# Editing a nanobody against a bacterial nucleotidyltransferase domain

Our target is a bacterial nucleotidyltransferase domain-containing protein.

Here is its sequence: MLQIKKSLETMTDRLVREFNPEKIILFGSYAWGTPHRHSDVDILVIVKSADVPPTRRAARAYRCLQGLGIPAEIIVSTSQELERYRSVPASLTRRILEKGKVLYG

And here is our starting nanobody, numbered sequentially along the chain: QLQLVESGGGLVQAGGSLRLSCTASGSVGGMGWFRQGPGKEREFVAYIGYSDGGTYYADSVKGRFTISRDNAKNTLYLQMNSLKSEDTAVYYCAARDFEDDLLETVWGKGTRVTVSS

Here is the predicted structure of the unmutated complex.
């Protein structure tokens, strides 16, 4: 777990630099489950506003994390998109906000 | 278990300066300062990154506050200049413990800053 913690700190630093987010939250098996060797690191990045679609924001996130060697799933959403369930389903959103691990914000 | 101990808070006149310190008892990642004013939710103030030491500030404090760390002393600092009454709050240090598998953010108990006119 120590190596994943150091990687999460580096991921956090890069995402903060790239997006200037309000909050970064770890969810999924690394936050509330038992992660396996092939488990993705699931991260929600919450930004104040966005001028491009979610898929382009995710592509930017993937590019800025290049070279870390960790399988990751990154969702970059505004608070409004989360409230309207456009990027994350309502049941998952509630679980992330209640049981996720806040990495930043 | 990681402990974060803040110090340096107090009463200061508007326009004055304070320097807050936060000493960590063990290895930590990126570190930050947060604050909670009267009747408000806790808000981000400043962050210093783990990998490159980059600094990030809330818009309300840019140009007035400076975050830094001294790795030899395992201490995080917040230099607060040109203080305003709006800066009155309890200030908290935050970091993650590299030796704890829980992936939880650890918070200090806070240090109170009061800015008087």

Every structure and every effect on binding that I describe comes from computer prediction, not from a laboratory measurement.

## Y50W and L103I

Let's begin with binder Y50, which rests against target E9 and makes a backbone hydrogen bond to D13, and binder L103, which touches target K5 and L8. With Y50W and L103I, predicted affinity is greatly decreased relative to the start, so we keep the start. The model cannot place this design reliably, leaving no contacts to explain why.

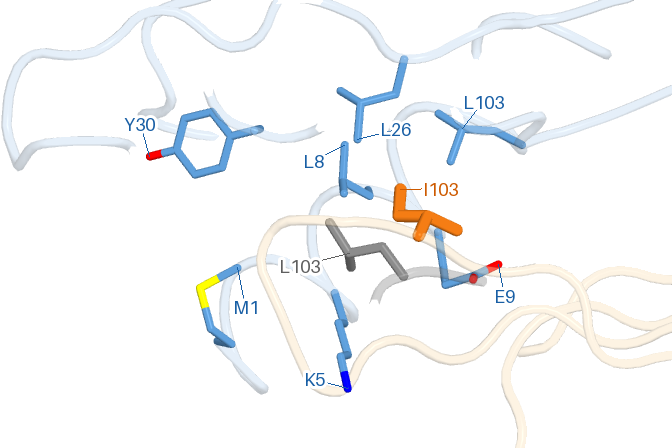
L103I laid onto the earlier pose near target K5, L8 and L26, with the old side chain gray, the new one orange and target residues blue. These views use one predicted model apiece and draw its polar contacts as dashes; the text counts only contacts that most of the models share.

## Y56F, F98M and L103I

Now L103I comes with edits at binder Y56, which lies against target V16 and R17, and binder F98, which covers target L2, K5, K6 and E9. Against the start, the prediction is much stronger binding, and this becomes the best design so far.

F56 keeps the same partners, M98 loses target L2, and I103 contacts target L8, L26 and K101. Target K5 gains a salt bridge from binder D100 and a backbone hydrogen bond from binder L102. Isoleucine may fit that largely hydrophobic patch better, but the edits share the credit.

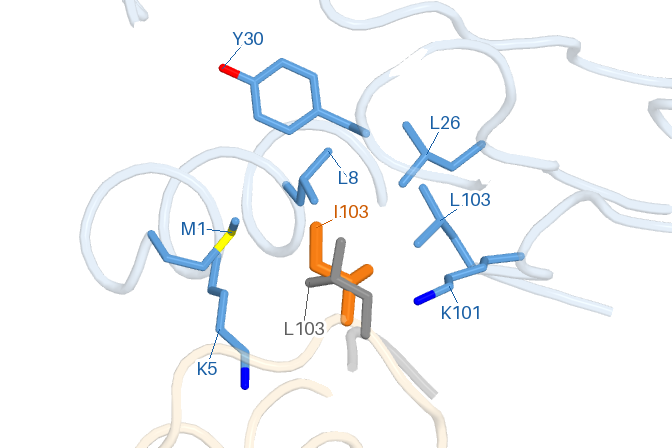
L103I among target L8, L26, Y30 and K101.

## D52S and E104F

Here we remove two binder acids. D52 forms a salt bridge with target R17 while sitting near the like-charged D13, and E104 leans on target K101. This design likely ranks far below the best design so far, and we leave it. No dependable pose emerges; my guess is that losing negative charge beside basic target residues is costly.

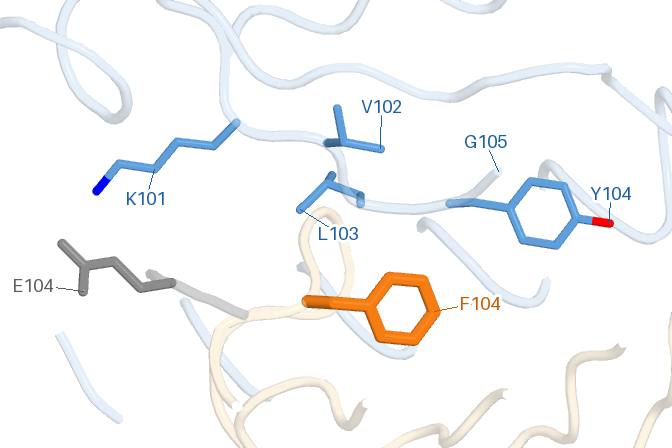
E104F laid onto the earlier pose, beside target K101 through G105.

## M98F and D100S

Binder M98 touches target K5, K6 and E9, while binder D100 holds that K5 through a salt bridge and a backbone hydrogen bond. In predicted binding, the M98F and D100S design is improved, so both edits go forward.

F98 reaches target L2 again, and S100 keeps only the backbone bond. Binder I103 picks up target Y30, while binder D101 leaves target M1. Perhaps the ring's broader coverage of the helix outweighs the lost salt bridge, though we can't separate the edits.

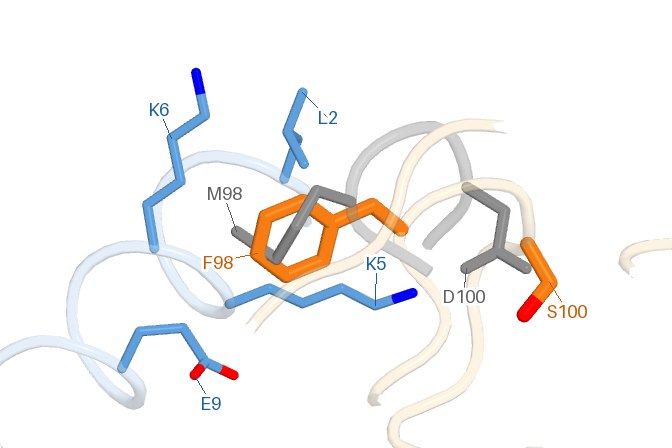
M98F and D100S with target L2, K5, K6 and E9.

## F56M, R96H and T105M

Binder R96 forms a salt bridge with target E9 and a hydrogen bond to the backbone of target L103. Binder F56 meets target V16 and R17, and binder T105 grazes target V102. Under these edits, predicted affinity goes down sharply, and we keep none.

H96 hydrogen-bonds to both partners but lacks the salt bridge. M56 trades target R17 for N20, and M105 adds contacts along target V102 to Y104. Those additions probably can't repay the lost charge pair or aromatic ring.

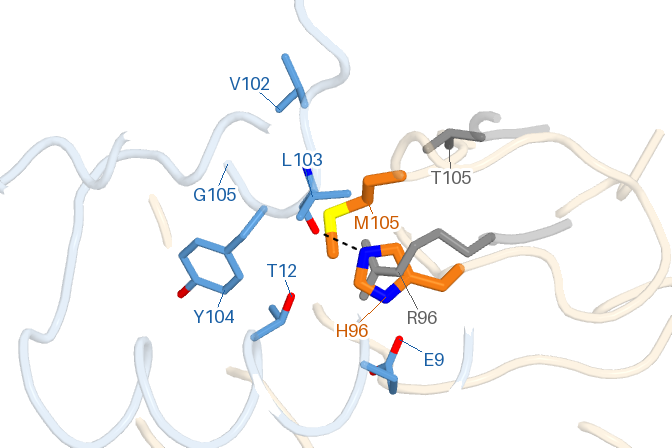
R96H and T105M with target E9, T12 and V102 through G105.

## Y47D, S51Y and F98W

Binder Y47 and S51 both hydrogen-bond to target D13, and touch target Y104 and T10 respectively. Binder F98 lies along the target helix from L2 to E9. Were the binder to take on these edits, we would expect a large loss of binding, so we pass. The pose is uncertain, but an acid near target D13 could be repelled, and the larger rings could crowd the helix.

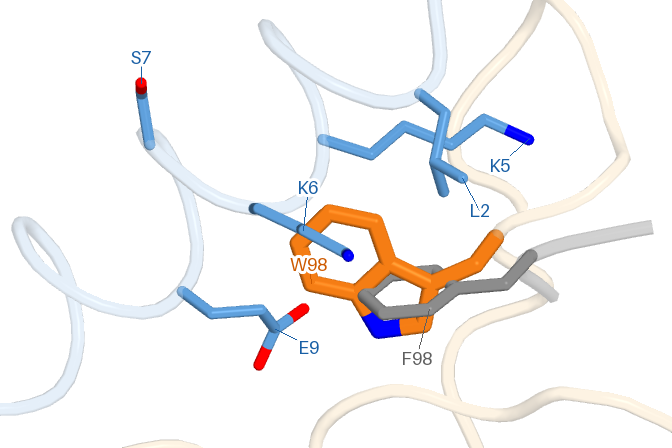
F98W laid onto the earlier pose, against target L2, K5, K6 and E9.

## D97N, S100Y and L102T

Binder D97, S100 and L102 each make a backbone hydrogen bond with target K5. With all three edited, computed affinity is greatly decreased relative to the best design so far, which stands. We get no trustworthy placement. Side chains influence a loop's shape, so these edits may pull the backbone away from that lysine.

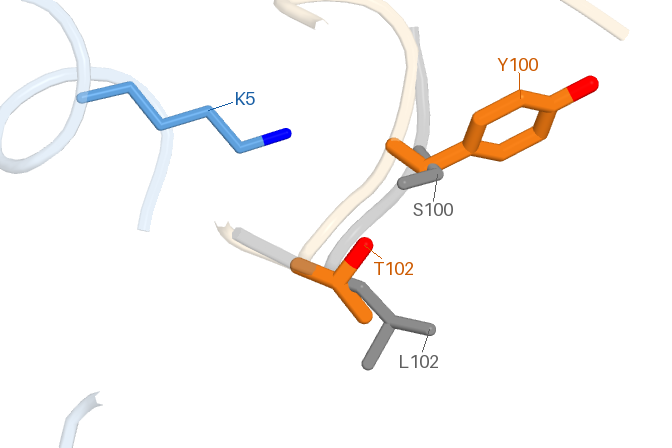
S100Y and L102T around target K5.

## S51T, F56E and F98H

These binder positions follow the target helix: F98 beside L2 to E9, S51 at T10 and D13, and F56 at V16 and R17. Compared with the best design so far, the edited binder is predicted to be far weaker, and we drop it. The model settles on no clear complex. Making two hydrophobic rings polar plausibly weakens the packing.

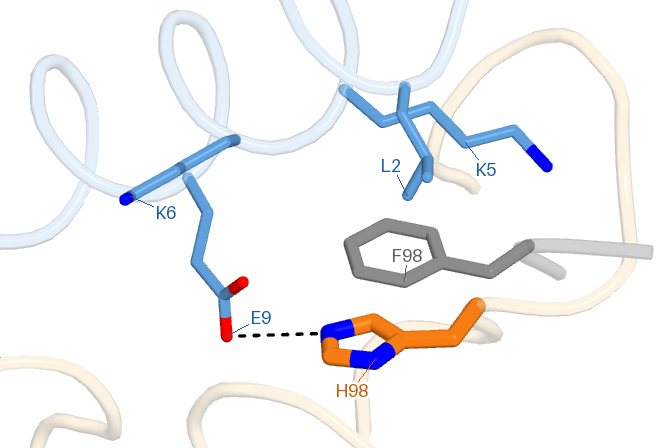
F98H beside target L2, K5, K6 and E9.

## Y50F and S51D

Binder Y50 rests on target K6 and E9, and binder S51 touches target T10 and hydrogen-bonds to D13. With Y50F and S51D, the binder likely ranks far below the best design so far, so neither stays.

Both positions keep their backbone bonds to target D13. But F50 loses target K6, and D51 loses target T10 and the side-chain hydrogen bond. I suspect that an acid is a poor replacement for a hydroxyl facing another acid.

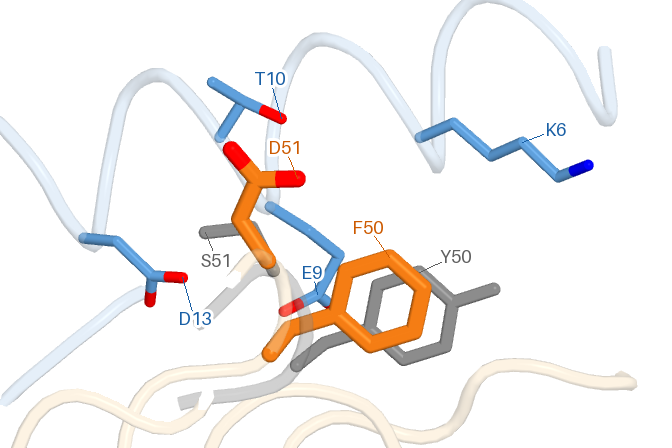
Y50F and S51D with target K6, E9, T10 and D13.

## Y50W and F56Y

We return to binder Y50, against target K6 and E9, and binder F56, against target V16 and R17. As for binding, this design is predicted to be improved, and it becomes the best design so far.

W50 keeps the tyrosine's contacts, Y56 also reaches target Y104, and binder D52 now touches target D13. Extra aromatic contact may help, from either edit. Notice that Y50W with L103I fares badly in our first design, which differs from this one only in having binder D100. Context evidently matters, though the contacts don't say how.

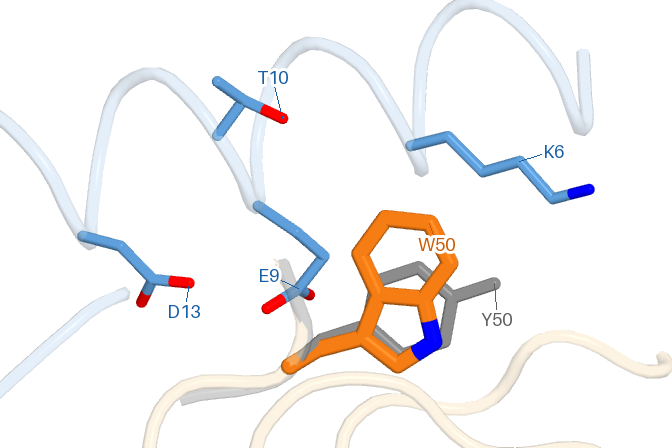
Y50W against target K6, E9, T10 and D13.

## R96V and F98E

Both binder residues meet target E9, R96 through its salt bridge and F98 through its ring. Under R96V and F98E, modelled affinity falls steeply, and we discard the pair. There is no reliable structure to inspect, but removing a positive charge and adding a negative one beside a glutamate is probably unfavorable.

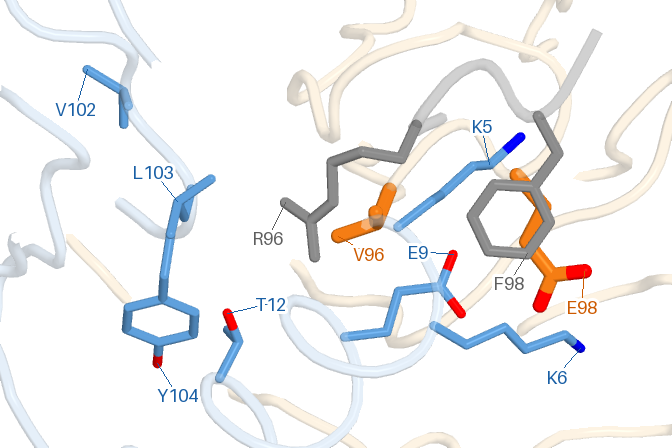
R96V and F98E near target K5, K6, E9 and L103.

## G49P and R96K

Binder G49 only brushes target D13, while binder R96 links target E9 to the backbone of target L103. Were we to adopt these edits, the predicted result would be a major loss of binding, so we don't. The placement is unresolved. Lysine keeps the charge but may not bridge both partners as arginine does, and proline could distort the backbone.

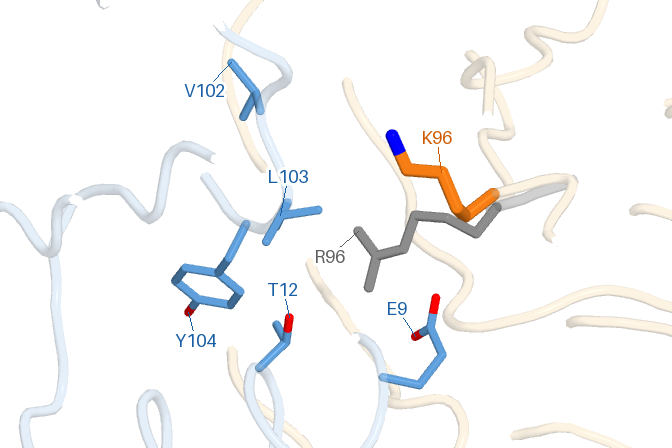
R96K laid onto the earlier pose, near target E9, T12 and L103.

## G30P, D52S and R96Y

Binder G30 makes a backbone hydrogen bond to target E9, and binder D52 and R96 pair with target R17 and E9 respectively. With these edits, expected affinity is heavily decreased, and the best design so far stays. No convincing pose appears. Neither new side chain at 52 or 96 can form a salt bridge, and proline has no backbone NH to donate, so any of the three could contribute.

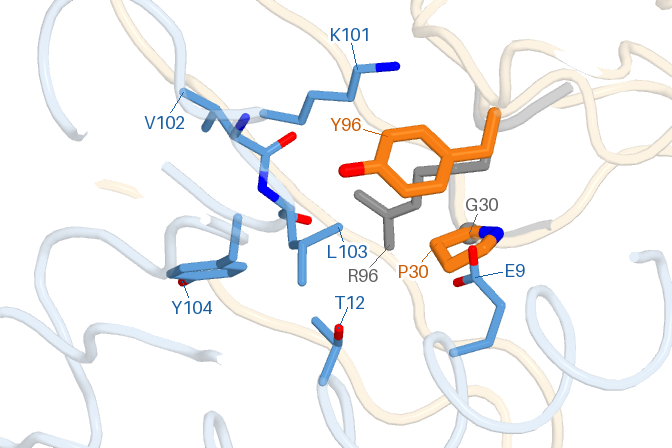
R96Y and G30P laid onto the earlier pose, near target E9, T12 and L103.

## S100G and T105I

Binder S100 has a backbone hydrogen bond with target K5, and binder T105 makes only glancing contact with target V102. Set against the best design so far, this one is predicted to be weaker, and we leave it behind.

Both positions keep their contacts, but others shift. Binder F98 gains a backbone bond to target K5 as binder L102 loses one, and binder I103 loses target Y30 and its backbone bond to K101. Glycine's flexibility may let the loop rearrange.

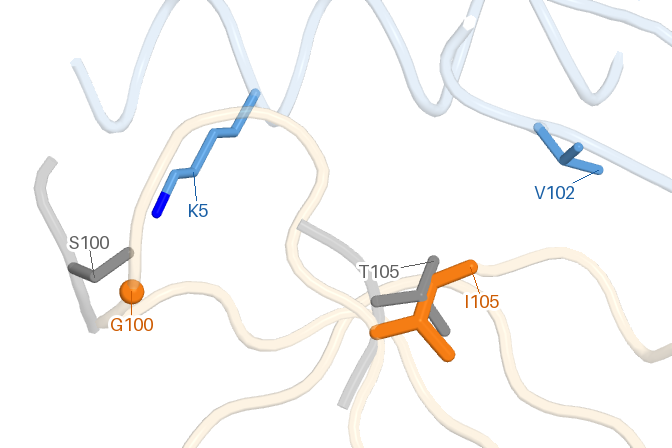
S100G and T105I with target K5 and V102.

## V28T, M31S and L102I

Binder V28 and M31 have no lasting contact with the target, while binder L102 has its backbone bond to target K5. With these edits, the binder likely ranks far below the best design so far, and none goes forward. I102 keeps the bond, and T28 and S31 still make no consistent contact, so the interface doesn't explain the drop.

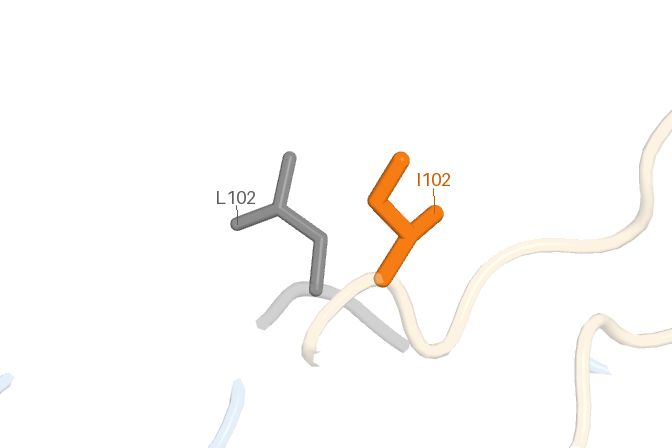
L102I with the old binder laid onto the new pose and no target residue near enough to draw.

## V28T and L102I

Now we edit only binder V28, off the interface, and binder L102, bonded to target K5. In predicted binding, this design is essentially unchanged, so the best design so far stays. The contacts at both positions are as before. Comparing it with the previous design points to M31S as the costly edit there, perhaps because methionine supports the binding loops from within.

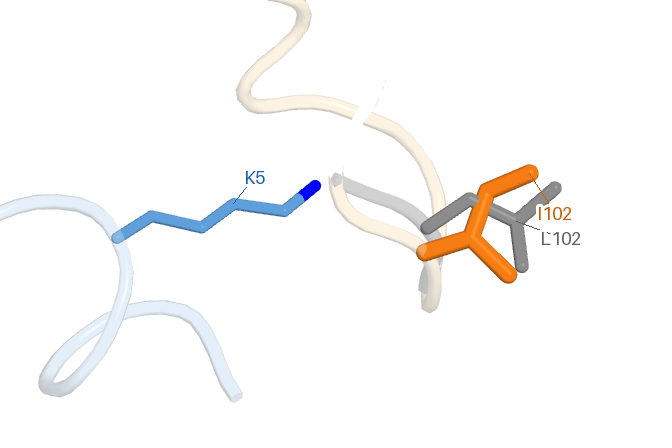
L102I beside target K5.

## Y47R and L102V

Binder Y47 hydrogen-bonds to target D13 and lies against target Y104, while binder L102 meets target K5 through a backbone bond. Under Y47R and L102V, computed affinity goes far down, and we reject both. The model offers no firm pose. Since position 102 tolerates isoleucine, I suspect the lost tyrosine ring, although this design doesn't isolate it.

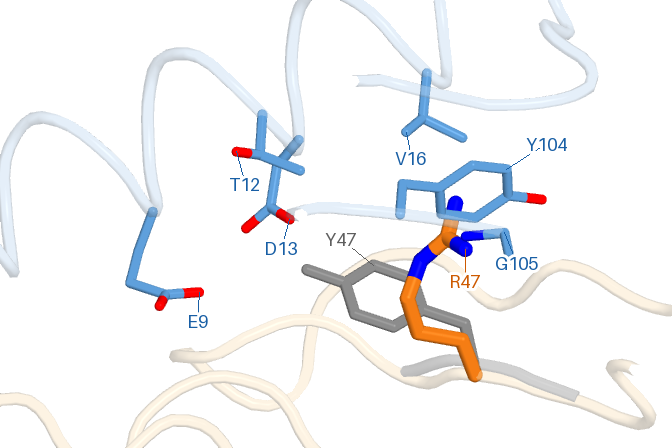
Y47R laid onto the earlier pose, near target D13, V16 and Y104.

## G29S and S100P

Binder G29 skims target E9, and binder S100 has a backbone bond with target K5. Were the binder to take on G29S and S100P, we would expect much of its binding to be lost, so we set them aside. The complex is poorly defined. Adding proline and removing glycine both restrict the backbone, possibly excluding the loop shapes that fit here.

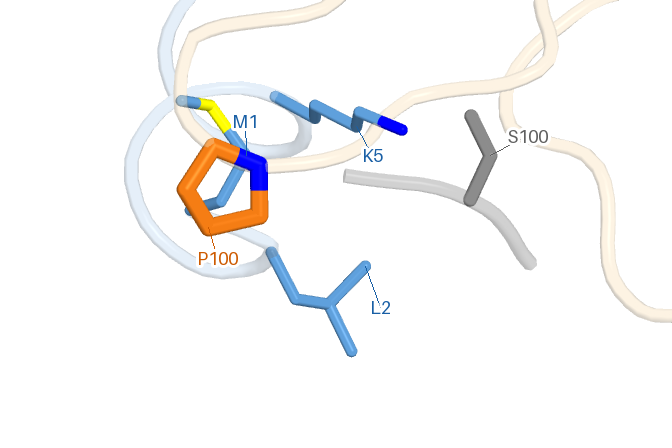
S100P laid onto the earlier pose, near target M1, L2 and K5.

## R96I and T105L

Binder R96 engages target E9 and L103, and binder T105 sits at the edge of target V102. With R96I and T105L, predicted affinity is greatly decreased relative to the best design so far, and neither edit is kept. We have no secure pose, but isoleucine offers neither arginine's charge nor its side-chain hydrogen bonds, which seems the likeliest cause.

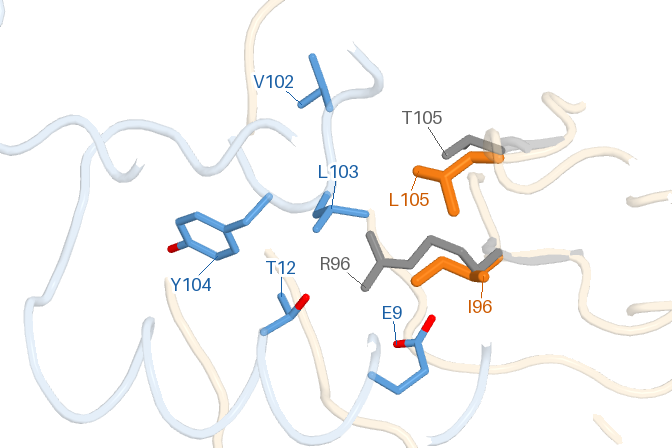
R96I and T105L laid onto the earlier pose, near target E9, V102 and L103.

## Y50W, D100S and L103I together

The best design overall is the one we reach with Y50W and F56Y, and it is predicted to bind far better than the start. Positions 56 and 98 are back at their starting residues, so the net edits are Y50W, D100S and L103I.

Here is its sequence: QLQLVESGGGLVQAGGSLRLSCTASGSVGGMGWFRQGPGKEREFVAYIGWSDGGTYYADSVKGRFTISRDNAKNTLYLQMNSLKSEDTAVYYCAARDFESDLIETVWGKGTRVTVSS

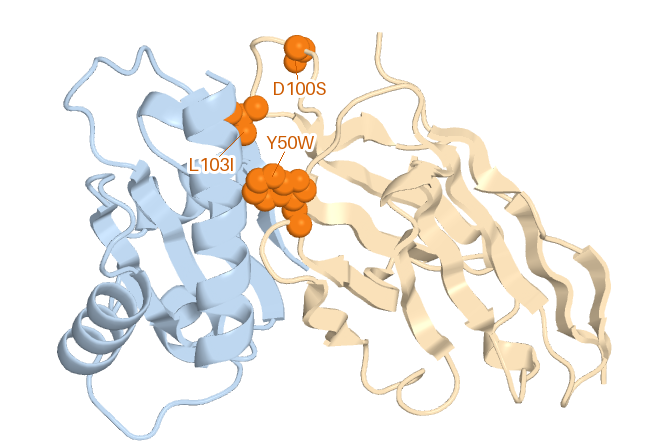
The whole final complex, with the target pale blue, the binder pale orange and the side chains that differ from the start as orange spheres.

So what does this target want? In the confidently modelled final complex, the binder holds the target's first helix and its C-terminal stretch together. The predictions favor arginine at binder 96, joining target E9 to the backbone of target L103. Every design that replaces it fares far worse, even with lysine, although each carries other edits too. They also favor the hydroxyls of binder Y47 and S51 facing target D13, and an acid at binder 52 facing target R17.

Around those polar contacts, they favor aromatic rings: binder W50, Y56 and F98 along the helix, with the unedited F34 and F44 against the target's last residues. Isoleucine at binder 103 suits the patch around target L8, L26 and Y30, while binder D97, S100 and L102 hold target K5 through backbone hydrogen bonds.

Most of this evidence comes from combined edits. With that caution, the predictions argue against placing new acids beside target E9 or D13, making the contact rings polar, putting proline into the binding loops, or shrinking binder M31 to serine, even though it makes no consistent contact with the target.